The target is a lipocalin family protein from Flavobacterium sp.

Target sequence: MKNIILLFFSFVLISSCSSTSEEVAVDQSEVGTWRLIEVLTDPGDGSGTFQPVVSSKTVTFETNGTVRCLGNLCNLSITSSPQTTGTYSRNTRSITTSNCNQLQLTYEITADELIINYPFIETCKSKYVRIQ

Starting nanobody, numbered sequentially: QVQLVESGGGLVQAGGSLRLSCAASGSIGLILWTGWYRQAPGKQRELVATITGRGSTNYADSVKGRFTISRDNAKNTVYLQMNSLKPEDTAVYYCRHVELDDDGVNYYWGQGTQVTVSS

All structures and binding effects here are computed, and none has been tested experimentally.

The first round makes Arg54Gly + Glu99Asp + Asp102Glu + Asp103Tyr. In CDR2, Arg54 rests on target Pro52. In CDR3, Glu99 has no steady partner, Asp102 meets target Thr79, and Asp103 forms a backbone hydrogen bond with target Asn75. The variant is predicted to bind more strongly than the start, and becomes the best design so far. Asp99 remains unpaired and the other new residues only graze the target, so the contacts do not explain the gain.

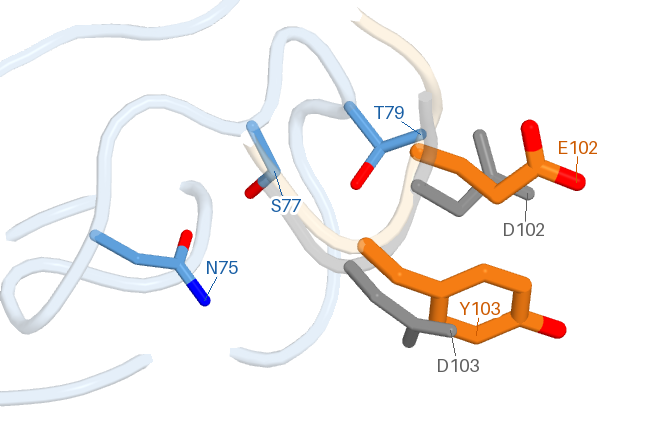
Asp102Glu and Asp103Tyr near target Asn75, Ser77 and Thr79, with old side chains gray, new ones orange and target residues blue. Only one of the repeated predictions is pictured each time, with dashes for its possible hydrogen bonds; the text counts only contacts that most of the models share.

Next comes Leu30Ile + Leu100Ile. Leu30 in CDR1 touches target Val53, while Leu100 in CDR3 sits against target Val39, Leu76 and Ile78. The variant is expected to surpass the best design so far and replaces it, so later rounds start here. Both isoleucines keep those contacts, Ile100 also reaches Val53, and binder Asp101 gains a backbone-to-backbone hydrogen bond with Ile78. Isoleucine branches closer to the backbone and may fit this hydrophobic patch better, though neither mutation is tested alone.

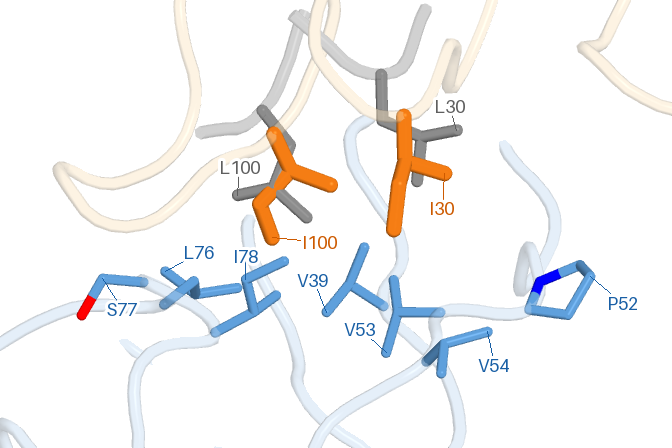
Leu30Ile and Leu100Ile beside target Val39, Val53, Leu76 and Ile78.

Ile30Ser + Leu32Phe + Ile100Leu + Glu102Asp changes both isoleucines, along with Leu32, which skims the target around Val39, and Glu102, now resting on target Thr79. What this produces in the model is much weaker binding. Phe32 packs against target Val39 and Gln51, and Asp102 keeps Thr79. However, Ser30 loses Val53, Leu100 loses Val53 and Leu76, and the backbone bond to Ile78 disappears. Thinner hydrophobic packing is a likely cause.

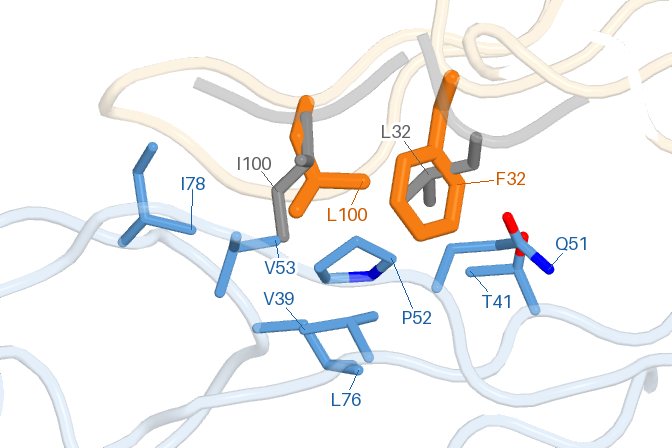
Ile100Leu and Leu32Phe among target Val39, Gln51, Val53, Leu76 and Ile78.

Arg96Tyr + Tyr107Lys alters the CDR3 residues at target Glu122, where Arg96 forms a salt bridge and Tyr107 packs. The predicted verdict is strongly detrimental. Lys107 takes over the salt bridge, but Tyr96 hardly reaches Glu122 and binder Ile100 slips off target Val53. A relocated positive charge apparently cannot replace the original arrangement.

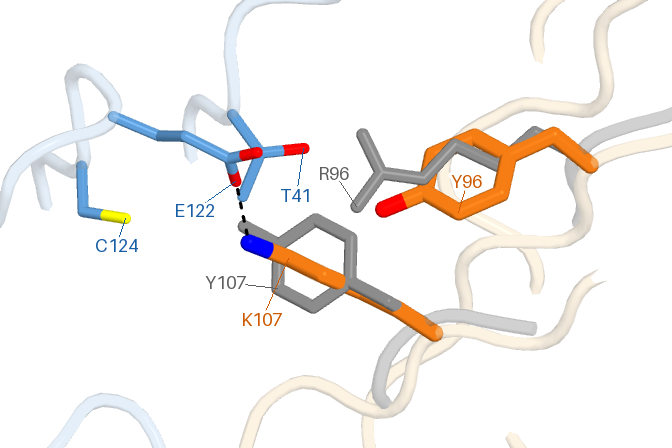
Arg96Tyr and Tyr107Lys near target Thr41, Glu122 and Cys124.

In Val98Pro + Glu102Asp, the outgoing valine brushes target Thr41 and the glutamate lies on target Thr79. The variant is predicted to bind far more weakly than the best design so far. Pro98 has no steady contact, Asp102 retains Thr79, and binder Leu32 settles onto Thr41, while Ile100 loses target Val53. Proline restricts the backbone and may distort CDR3.

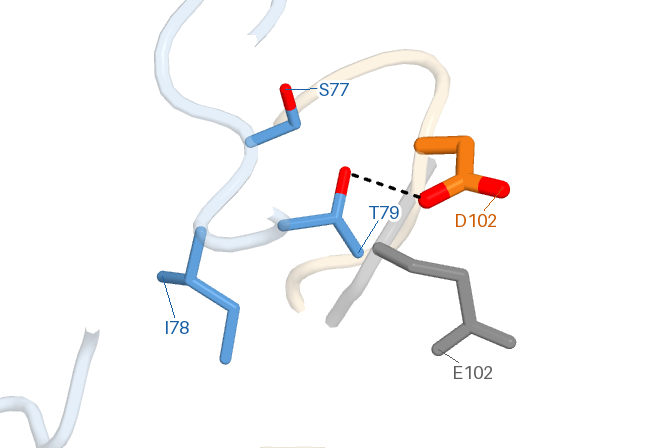
Glu102Asp beside target Ser77, Ile78 and Thr79.

Thr50Val + Ile100Val + Asp101Gly + Gly104Lys follows. Thr50 in CDR2 touches target Pro43, Ile100 covers the hydrophobic patch, Asp101 bonds to target Ile78, and Gly104 grazes target Leu76 and Ser77. This variant is expected to fall far short in binding. No reliable pose emerges, so new contacts are unknown. A smaller residue on the patch and altered loop flexibility could both contribute.

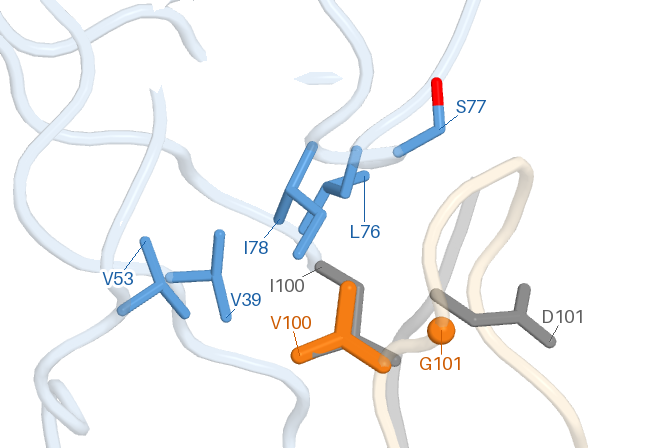
Ile100Val and Asp101Gly with target Val39, Val53, Leu76 and Ile78.

Thr52Asn + Ile100Phe replaces the CDR2 threonine lying against target Gln51 and the isoleucine on the patch. The modeled result is much weaker binding, with no dependable placement on the target. An aromatic ring may be too bulky for the patch, although Asn52 could equally be responsible.

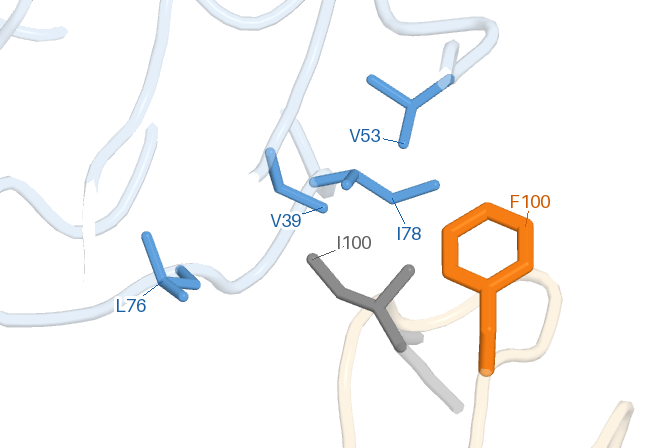
Ile100Phe with target Val39, Val53, Leu76 and Ile78.

Before Gly54Ser + Asp101Asn, Gly54 just reaches target Gln51 and Asp101 holds the backbone of target Ile78. The mutations are judged inconsequential for predicted binding and are not carried forward. Ser54 adds hydrogen bonding to Gln51 without evident benefit. Asn101 preserves the Ile78 bond, which runs through the main chain, suggesting that the negative charge is dispensable.

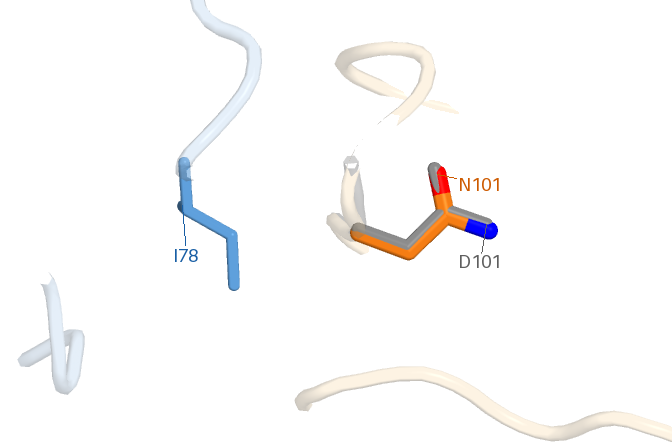
Asp101Asn next to target Ile78.

The next round is Ile30Tyr + Gly53Phe + Asp101Leu + Gly104Asp. Ile30 packs against target Val53 and Asp101 bonds to target Ile78, while Gly53 and Gly104 lightly touch target Gln51 and the Leu76–Ser77 stretch, respectively. Predicted binding is far weaker, and the model finds no convincing pose. Added bulk where the glycines approach the target may cause crowding, but no single mutation can be blamed.

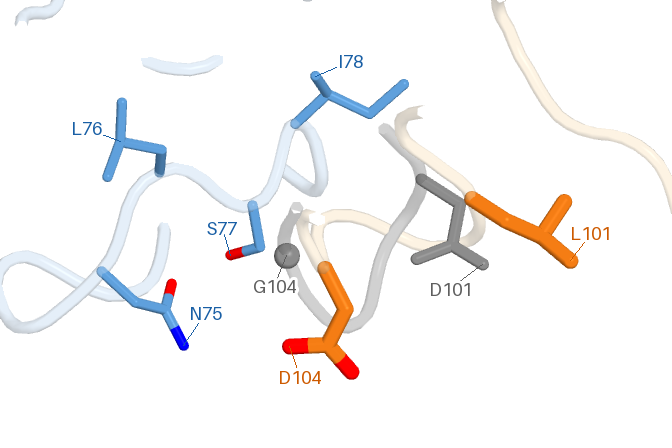
Gly104Asp and Asp101Leu near target Asn75, Leu76, Ser77 and Ile78, with the variant laid onto the earlier design's pose.

Arg96Asn + Asp101Thr changes the salt-bridge partner of target Glu122 and the backbone partner of target Ile78. The variant is expected to bind less well than the best design so far. Thr101 keeps its bond, whereas the short, neutral Asn96 touches nothing consistently, making the lost salt bridge the likelier cause.

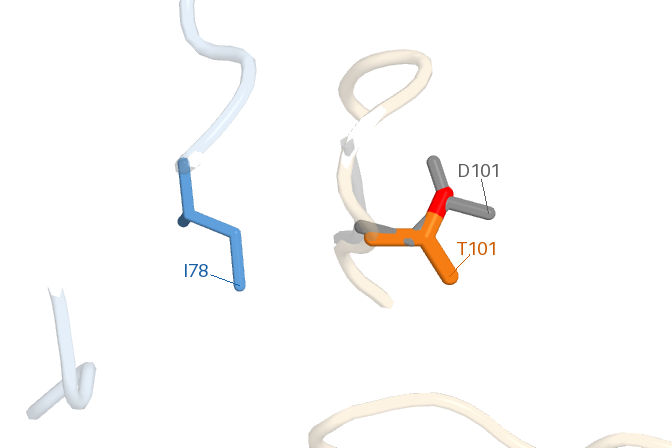
Asp101Thr next to target Ile78.

Trp33Ser + Thr52Asn involves the CDR1 tryptophan, which hydrogen-bonds to target Thr41 and lies against Pro43, and the threonine on target Gln51. The predicted result is much weaker binding, without a trustworthy pose. Serine probably cannot replace the broad indole surface, though Asn52 may also contribute.

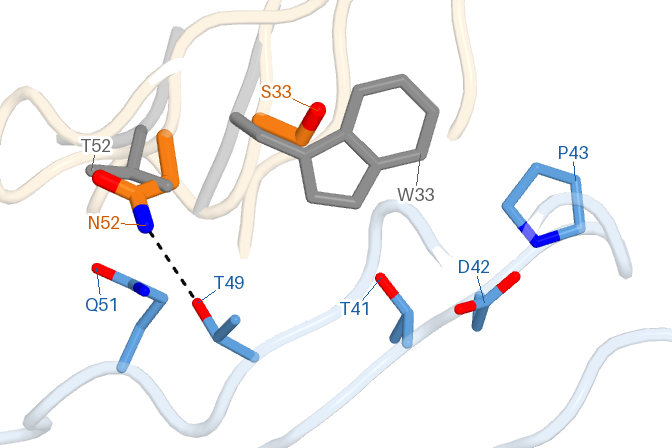
Trp33Ser and Thr52Asn near target Thr41, Pro43 and Gln51.

Trp33Val + Asn58Phe changes the same tryptophan and a CDR2 asparagine that skims target Asp45 and Ser47. The computed effect on binding is severely detrimental. Neither new residue makes steady contact. Binder Tyr37 shifts its hydrogen bond from target Pro43 to Asp45, and binder Leu47 and Thr50 leave Pro43, which Arg96 now touches. This rearrangement suggests that the tryptophan helps seat the target loop.

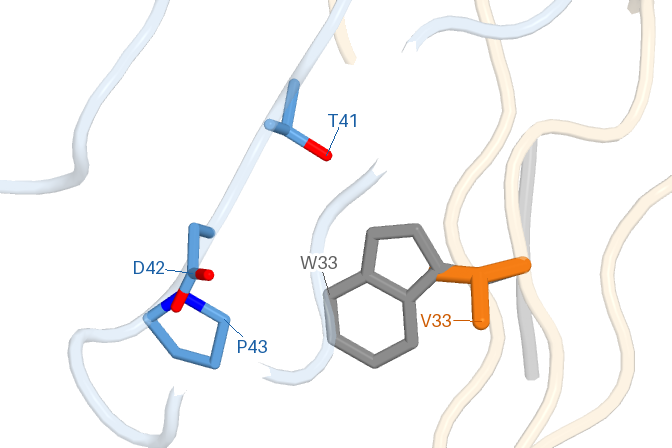
Trp33Val near target Thr41, Asp42 and Pro43.

Asp101Glu + Val105Leu lengthens the residue bonded to target Ile78 and the CDR3 valine packed against target Thr41. The variant is predicted to bind much more weakly. Leu105 still meets Thr41, but Glu101 loses the backbone bond and Ile100 loses target Val53. Either longer side chain might push CDR3 out of position.

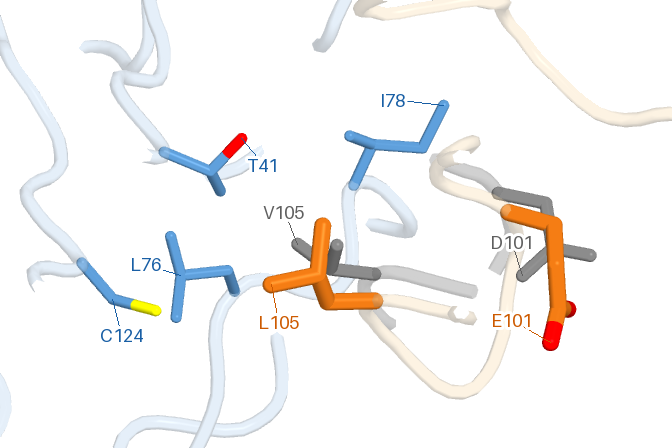
Asp101Glu and Val105Leu among target Thr41, Leu76, Ile78 and Cys124.

In Leu32Gln + Arg96Asn, the original leucine lightly touches target Val39, Thr41, Gln51 and Val53, and the arginine pairs with target Glu122. The variant is expected to fall well behind in binding, and its pose is uncertain. A polar amide beside the hydrophobic patch may compound the removal of the charge.

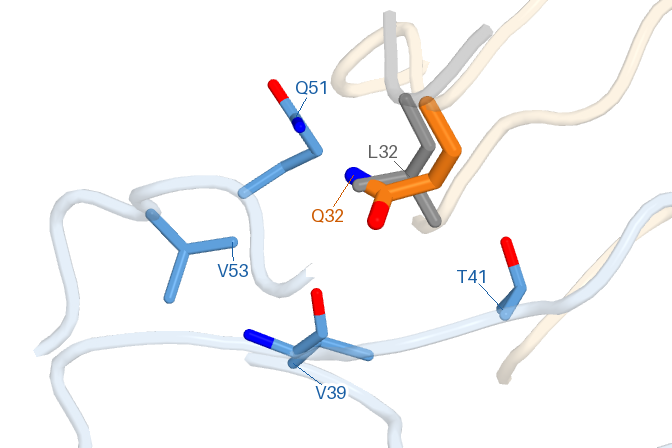
Leu32Gln with target Val39, Thr41, Gln51 and Val53.

Gly53Lys + Glu102Gly + Tyr103Leu + Tyr107Phe alters residues that, in order, graze target Gln51, rest on Thr79, skim Asn75 and Ser77, and pack against Glu122. What this yields is weaker predicted binding. Lys53 and Leu103 stay peripheral, and Phe107 keeps Glu122 while adding target Thr41. Gly102 loosens the Thr79 contact and binder Ile30 leaves target Val53, losses that may outweigh that addition.

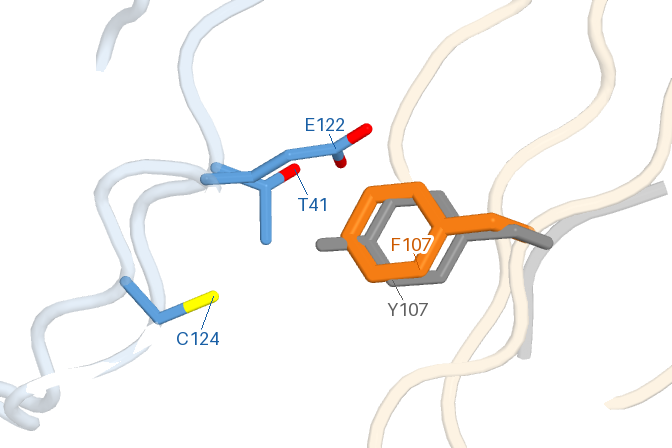
Tyr107Phe near target Thr41, Glu122 and Cys124.

The best design overall comes from the second round and carries Leu30Ile + Arg54Gly + Glu99Asp + Leu100Ile + Asp102Glu + Asp103Tyr. It has a confidently modeled interface and is predicted to bind far better than the start.

Final sequence: QVQLVESGGGLVQAGGSLRLSCAASGSIGIILWTGWYRQAPGKQRELVATITGGGSTNYADSVKGRFTISRDNAKNTVYLQMNSLKPEDTAVYYCRHVDIDEYGVNYYWGQGTQVTVSS

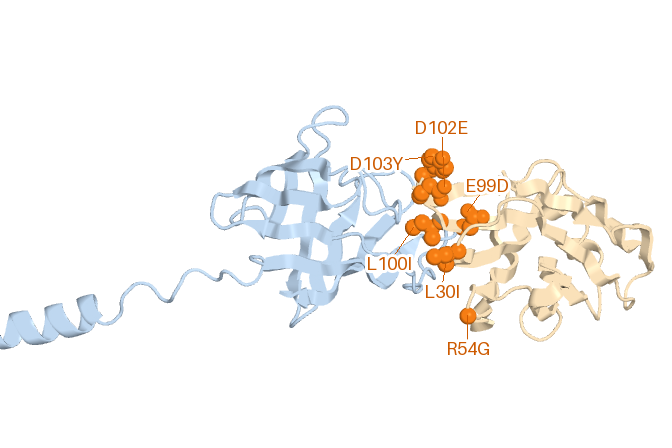
The final complex, with the target pale blue, the binder pale orange and side chains that differ from the start as orange spheres.

Against this target, the predictions favor branched hydrophobic side chains on the patch formed by Val39, Val53, Leu76 and Ile78, supplied by binder Ile30 and Ile100. They also favor a backbone bond from binder position 101 to Ile78, with aspartate or asparagine there. Target Thr41 and Pro43 suit the large, hydrogen-bonding Trp33, supported by binder Tyr37, Leu47, Thr50 and Val105. Target Glu122 suits the positive charge of Arg96 with aromatic Tyr107 alongside, while binder Thr52 and Glu102 cover target Gln51 and Thr79.

Since every round combines mutations, the cautions are inferences. The predictions argue against shrinking Trp33, neutralizing Arg96, resizing Ile100, or making CDR3 changes that pull it off target Val53. Extra hydrogen bonding to target Gln51 shows no predicted benefit.